Student: What is the target?

Tutor: RsfS, the ribosomal silencing factor from Pseudomonadota. The site combines helix side chains, many aromatic or aliphatic, with neighbouring strands and loops.

Student: Here is the target sequence: MTDLEHILSSLDDMKGVDITPLDVSTLTSITDHMVIVTGKNTRHTRSMMLALIDLYPSLTCGKPVIEGDDYNEWILVNFGDVIVHIMLAHVRDYYAIEKLWSKDL

And the starting nanobody: QVQLQESGGGLVQAGGSLRLSCAGSGRTSDIEAMAWFRQAPGKEREFVSSIIWESGATVYRDSVKGRFTIARDNAANAVYLQMNSLKPEDTAVYYCAAATYPFPLRYWGQGTQVTVSS

Modelled complex:
Amino acid sequence: MTDLEHILSSLDDMKGVDITPLDVSTLTSITDHMVIVTGKNTRHTRSMMLALIDLYPSLTCGKPVIEGDDYNEWILVNFGDVIVHIMLAHVRDYYAIEKLWSKDL
Amino acid sequence: QVQLQESGGGLVQAGGSLRLSCAGSGRTSDIEAMAWFRQAPGKEREFVSSIIWESGATVYRDSVKGRFTIARDNAANAVYLQMNSLKPEDTAVYYCAAATYPFPLRYWGQGTQVTVSS
Repeated sequence: MTDLEHILSSLDDMKGVDITPLDVSTLTSITDHMVIVTGKNTRHTRSMMLALIDLYPSLTCGKPVIEGDDYNEWILVNFGDVIVHIMLAHVRDYYAIEKLWSKDL
Repeated sequence: QVQLQESGGGLVQAGGSLRLSCAGSGRTSDIEAMAWFRQAPGKEREFVSSIIWESGATVYRDSVKGRFTIARDNAANAVYLQMNSLKPEDTAVYYCAAATYPFPLRYWGQGTQVTVSS
């Protein structure tokens, strides 16, 4: 399994809502994939963050960098080639960040 | 860390055109994308258009495709929204936003009013 596949499987096992992977490798140099997922509440967002942190020994990338875990309404988990955004539903709707990275084909 | 200033709004008749500008200052080298949102009175804010800074890739909401064009000026650290064939339903406050790492779309301008009259 690829690192992306491991990450997606972990989010699905944690019952992440609306798991949306975006291939951004042709759009930006920051990362290859962005994954946006909704948590039901801040305990759920934190639980998904912790599950992702526990994955890194099984991944080809290093230990992830975590941002935004003070309030757990929007958590960023950066594995390098994959960046995961864990958001409450209203935060995800308000910022609409996945629109930025949608390809125009 | 990034400051954004919109300009170019105003009153225009239906079928007319306006060009909005958004100038960035501060740590603009961190900008990865810029976007326009709009909010009409009593409605939720909605996405209008975006441009990825390095690649120039663009996205438009369906209702503005073919009428609005987003463009960047790297030298001026600015983005523009050319709005053609304006309709009364385009009336809104238009906000510029910048996406930076780690949390994109944290930086917003104060907005510029666009009013389209019949």

Tutor: Numbering runs sequentially along each chain. All structures and binding changes here are computed, with no measurement to confirm them. Each trial is compared with the baseline, the best design so far.

Student: Would L to F at position 105, in CDR3, make a stronger or weaker candidate?

Tutor: Weaker, the prediction suggests. The leucine rests against the target's Y95, I97 and L100. With phenylalanine no reliable pose emerges; perhaps the ring fits poorly in this arrangement.

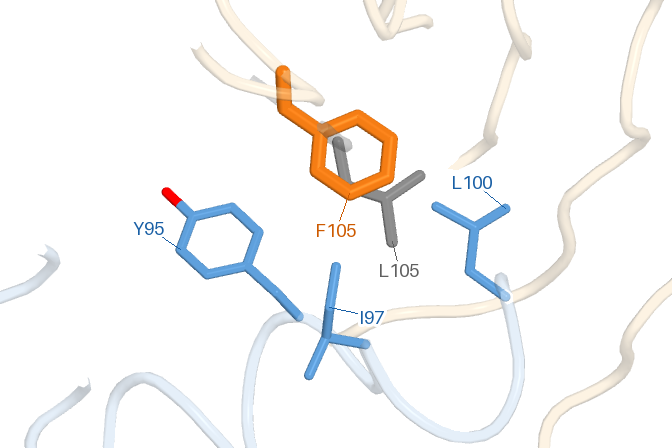
L to F at 105 beside target Y95, I97 and L100, with old side chains gray, new ones orange and target residues blue. Here and below, any dashes link polar atoms that lie close in one sampled model; the description keeps to bonds found in a majority of the models.

Student: How does binding respond to E to L at 32, P to R at 104 and L to F at 105 together?

Tutor: It is predicted to increase, making this the baseline. In CDR1, L32 keeps the contact with target I30, now hydrophobic on both sides. Where proline touched target W74, H85 and I97, R104 forms a salt bridge with E67, hydrogen-bonds to W74's backbone and lies against W74 and L76. F105 retains only target Y95. The pose shifts, bringing framework F37 onto target Y94 and Y95 and breaking framework R45's hydrogen bonds to Y94. No single change can take the credit.

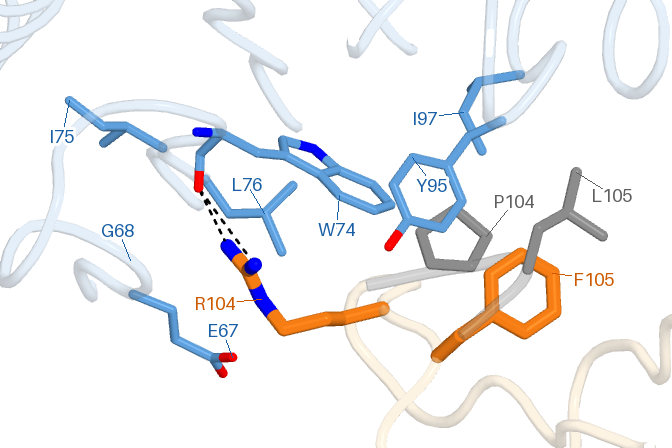
P to R at 104 and L to F at 105, with target E67, W74, L76 and Y95.

Student: Is P to I at position 102 worth synthesizing for tighter binding?

Tutor: No, predicted binding is far worse. This CDR3 proline nestles against target E67, L76, N78 and I83, and isoleucine leaves the pose uncertain. Proline's rigidity may shape the loop.

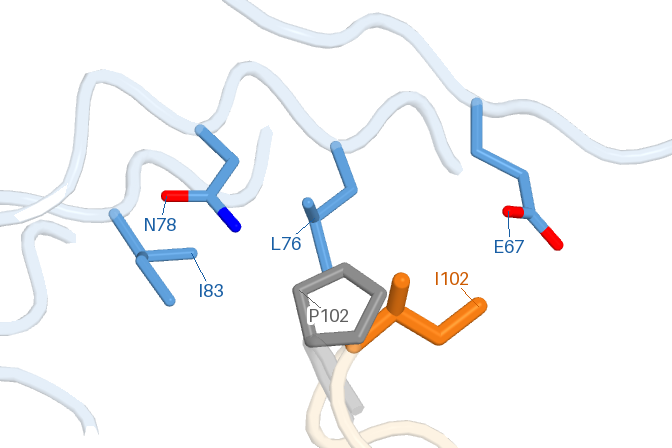
P to I at 102, with target E67, L76, N78 and I83.

Student: Should I avoid combining S to R at 55, P to R at 102 and R to Y at 106?

Tutor: Yes, modelled binding drops sharply. In the baseline, CDR2's S55 touches target L27, P102 sits by the strands, and CDR3's R106 pairs with target E67. Tyrosine cannot supply that charge, but with no dependable pose, blame is hard to assign.

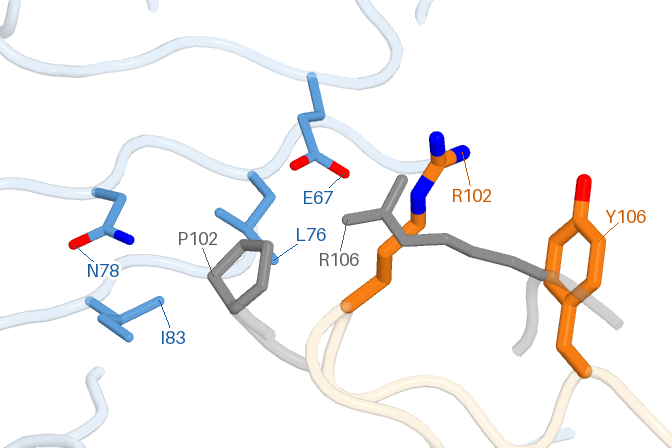
P to R at 102 and R to Y at 106, near target E67 and L76.

Student: Stronger or weaker with P to S at 102, F to G at 103 and F to M at 105?

Tutor: Much weaker, by prediction. Serine keeps only target L76. F103 lay against target M34, H85, I97, L100 and W101, whereas glycine offers just a backbone hydrogen bond to W101. Methionine adds target L100, but the loop probably loses too much packing and stiffness.

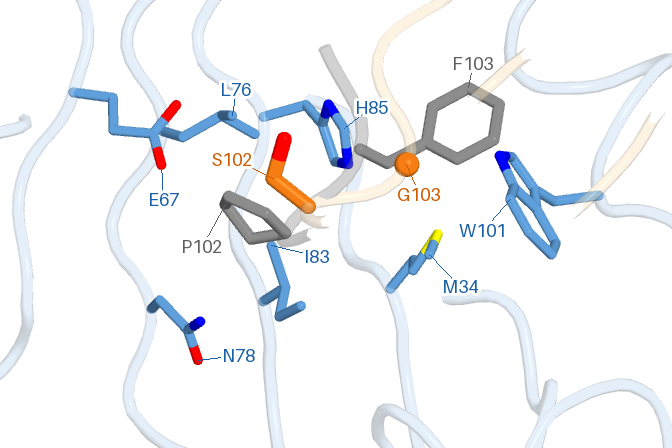
F to G at 103 and P to S at 102, with target M34, L76 and W101.

Student: What is the effect of L to E at 32, Y to F at 101 and F to I at 105?

Tutor: A large predicted decrease, with no trustworthy pose. Together they put a charge beside target I30, remove the CDR3 hydroxyl suited to bonding with target N78, and take a ring away from target Y95. Any could contribute.

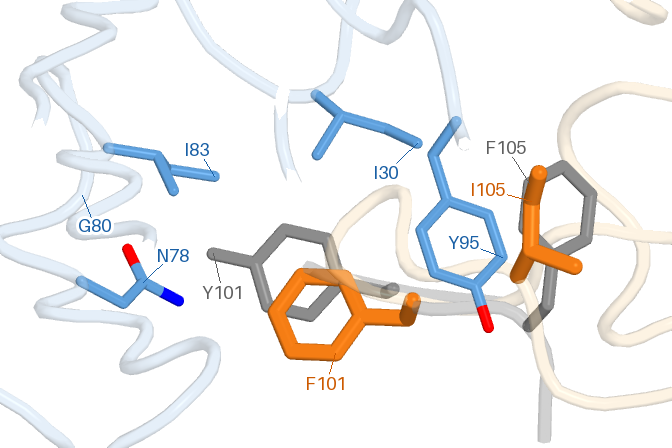
Y to F at 101 and F to I at 105, with target I30, N78 and Y95.

Student: Is I to R at position 52 worth making?

Tutor: Yes, predicted binding is far better, and it becomes the baseline. This CDR2 isoleucine touched target L100 and W101. Arginine keeps both, reaches L27 and hydrogen-bonds to L100's backbone. Its long stem and polar tip seem to suit a hydrophobic patch bordered by exposed backbone, although binder E54 loses its bonds to target T28 and S29.

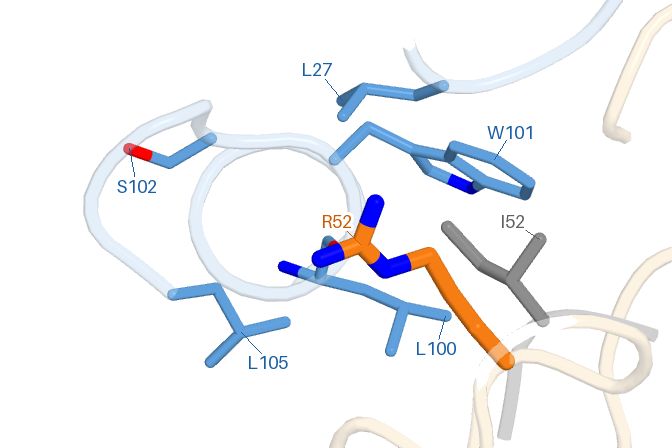
I to R at 52, with target L27, L100 and W101.

Student: Should R to V at position 52 be avoided?

Tutor: Yes, expected binding falls steeply. Valine still touches target L100 and W101 but loses L27 and the backbone bond. Binder E54's bonds return, apparently without compensating.

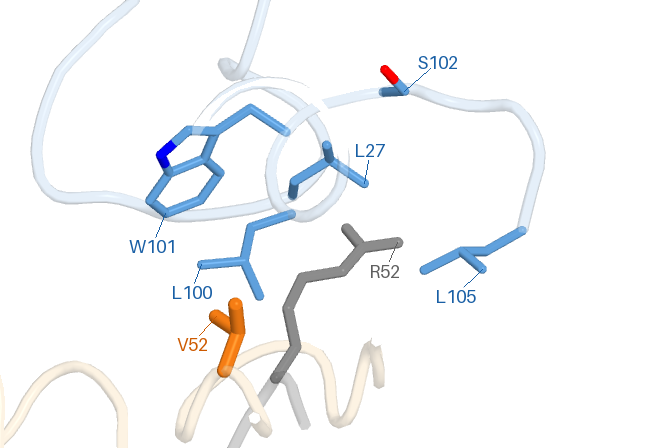
R to V at 52, with target L27, L100 and W101.

Student: Does F to H at position 103 give a stronger or weaker candidate?

Tutor: Far weaker, in the model. Phenylalanine now sits among target T28, T31, M34, I83 and W101. Histidine keeps only M34 and W101, and binder R104 loses its salt bridge. A smaller, polar ring probably fills this hollow poorly.

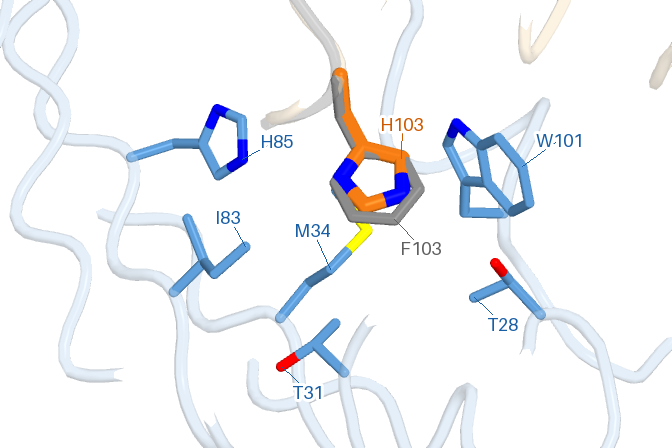
F to H at 103, with target T28, T31, M34, I83 and W101.

Student: How would you classify R to Y at position 104?

Tutor: As a large decrease in predicted binding. Arginine engages target E67, W74 and L76, while tyrosine yields no convincing pose. The missing positive charge is a plausible cause.

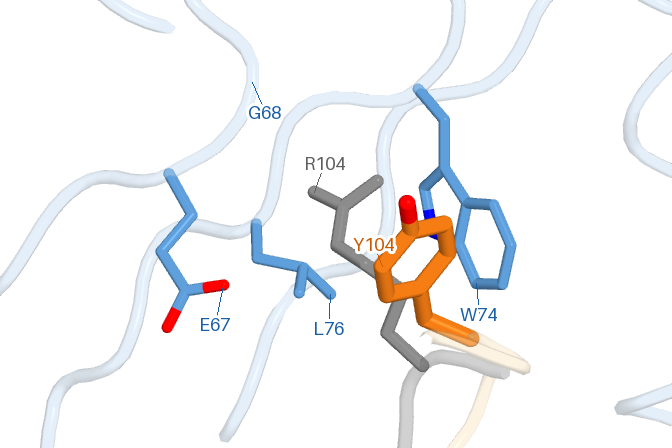
R to Y at 104, laid onto the earlier design's pose, with target E67, W74 and L76.

Student: Is Y to R at position 101 worth synthesizing?

Tutor: No, it is expected to bind much worse. Tyrosine touches target I30 and I83 and hydrogen-bonds to N78; arginine retains only I30. A flexible chain seems unable to replace the ring and its well-placed hydroxyl.

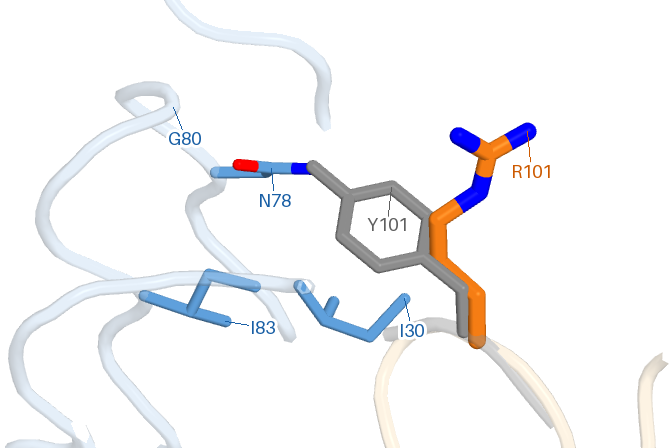
Y to R at 101, with target I30, N78 and I83.

Student: Should I avoid P to R at position 102 on its own?

Tutor: Yes, predicted binding drops heavily. Arginine gains a salt bridge with target E67 but loses I83, and neighbouring binder Y101 loses target N78 and I83. Proline may hold that neighbour in place.

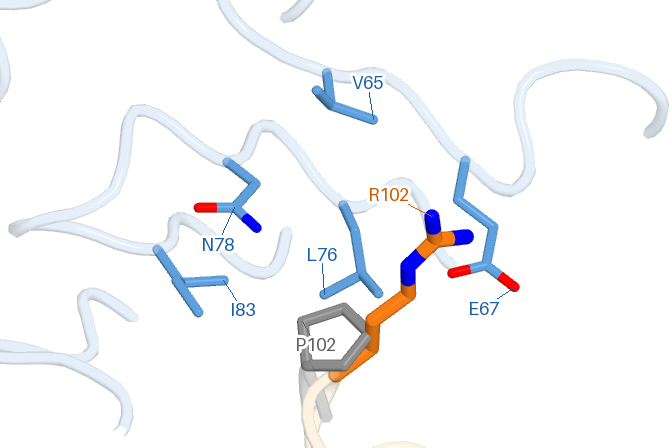
P to R at 102, with target E67, L76, N78 and I83.

Student: Stronger or weaker with V to I at 59, Y to W at 101 and R to N at 106?

Tutor: Much weaker, as computed, and the pose is unresolved. CDR2's V59 touched target K99, L100 and L105, Y101 bonded to target N78, and R106 paired with target E67. Added bulk or lost polar interactions could be responsible.

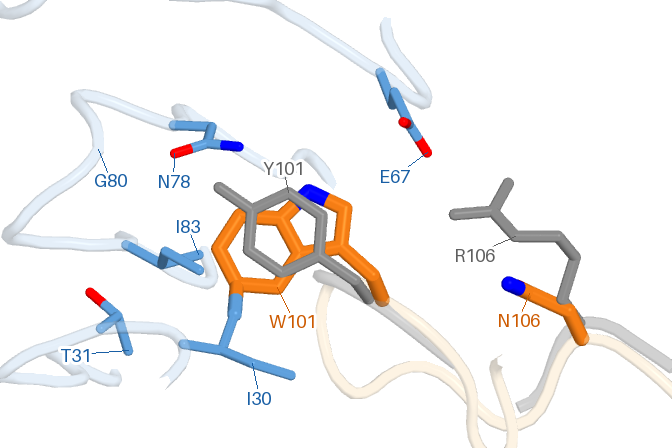
Y to W at 101 and R to N at 106, with target I30, E67 and N78.

Student: Does F to Y at position 105 increase binding, decrease it or leave it unchanged?

Tutor: The prediction is an increase, so it joins the baseline. Both rings touch target Y95 and I97. Elsewhere, binder R52 gains a hydrogen bond to the backbone of target S102. The local contacts don't explain the improvement.

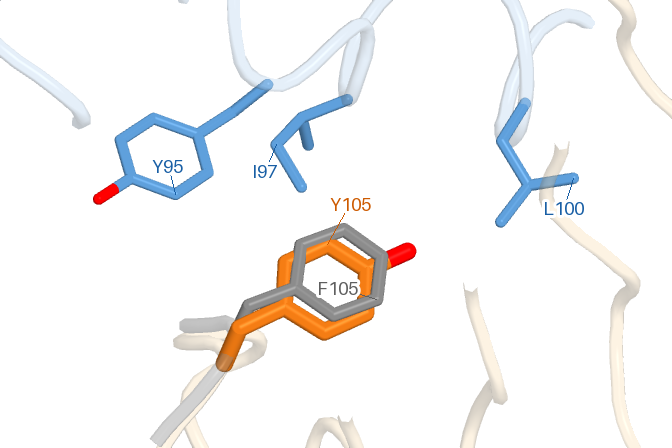
F to Y at 105, with target Y95, I97 and L100.

Student: Is R to I at position 52 worth making now?

Tutor: No, modelled binding is far worse. Isoleucine retains target L100 and W101 but gives up L27 and the backbone bonds to L100 and S102. Hydrophobic contact alone seems insufficient.

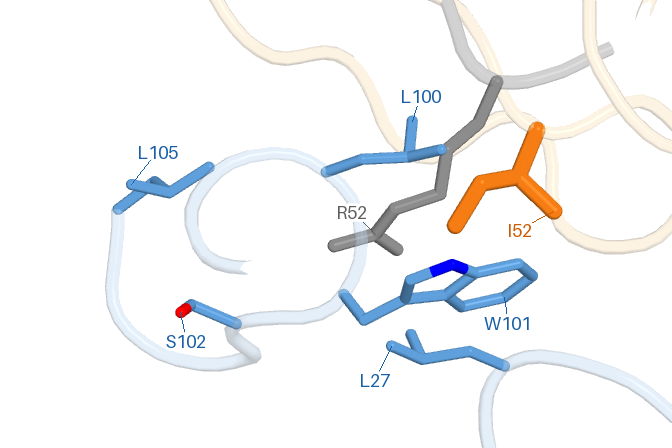
R to I at 52, with target L27, L100, W101 and S102.

Student: Should L to Y at position 32 be avoided?

Tutor: Yes, predicted binding falls sharply. Leucine touches target I30 and W101, tyrosine only I30. Binder A57 and V59 also lose target L105, so the larger ring may displace CDR2.

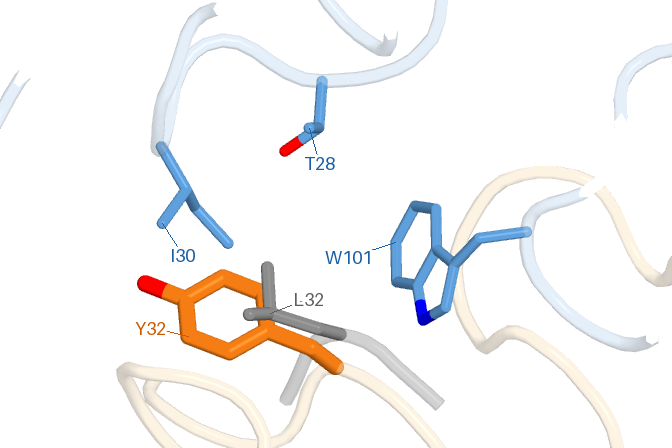
L to Y at 32, with target T28, I30 and W101.

Student: Would R to H at position 52 be stronger or weaker?

Tutor: Far weaker, the model suggests. Histidine touches target W101 and bonds to L27's backbone, but loses L100 and S102. It is probably too short to span the patch.

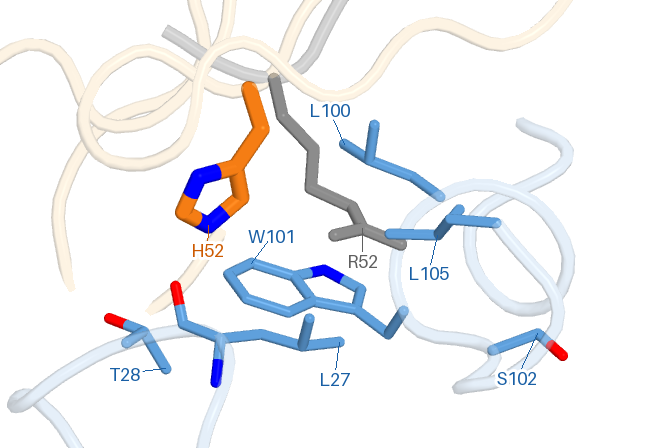
R to H at 52, with target L27, L100, W101 and S102.

Student: And the effect of Y to I at position 105?

Tutor: A large computed decrease. Isoleucine keeps target Y95 but trades I97 for L100, while binder R52 and V59 lose packing against that leucine. In this pose, an aromatic ring seems to fit better.

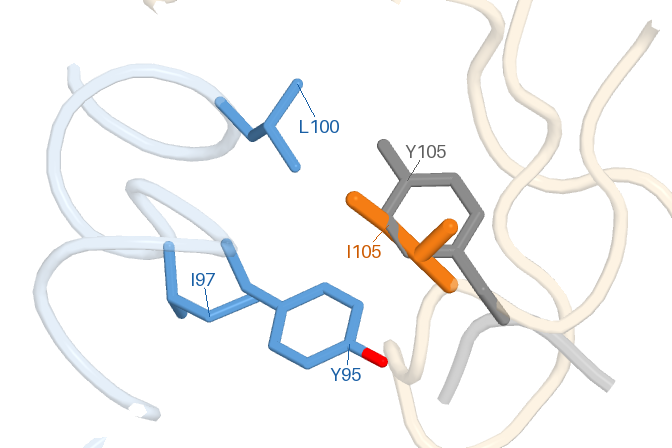
Y to I at 105, with target Y95, I97 and L100.

Student: Which design is best overall?

Tutor: The one carrying E to L at 32, I to R at 52, P to R at 104 and L to Y at 105. Its predicted binding is far better than the start's, and its modelled interface is confident.

Its sequence is: QVQLQESGGGLVQAGGSLRLSCAGSGRTSDILAMAWFRQAPGKEREFVSSIRWESGATVYRDSVKGRFTIARDNAANAVYLQMNSLKPEDTAVYYCAAATYPFRYRYWGQGTQVTVSS

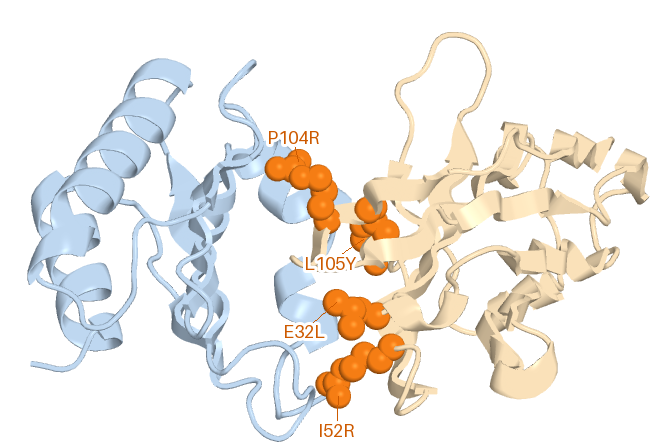
The final complex, target pale blue and binder pale orange, with side chains that differ from the start as orange spheres.

Student: What does this target want from a binder?

Tutor: The predictions favor a CDR3 with tyrosine at 101 for target N78, rigid proline at 102, and phenylalanine at 103 against target M34, I83 and W101. They favor arginine at 104 for target E67, and tyrosine at 105 against target Y95 and I97. Binder R106 also pairs with E67, though it is never changed alone. Outside CDR3, they favor leucine at 32 beside target I30, and arginine at 52 to combine packing with backbone hydrogen bonds.

They argue against shorter side chains at 52, a bulky ring at 32, smaller or polar replacements at 103, and arginine at 101 or 102, even when it adds a salt bridge. Context matters too: phenylalanine at 105 fares worse alone in the starting design, yet belongs to a combination predicted to bind better.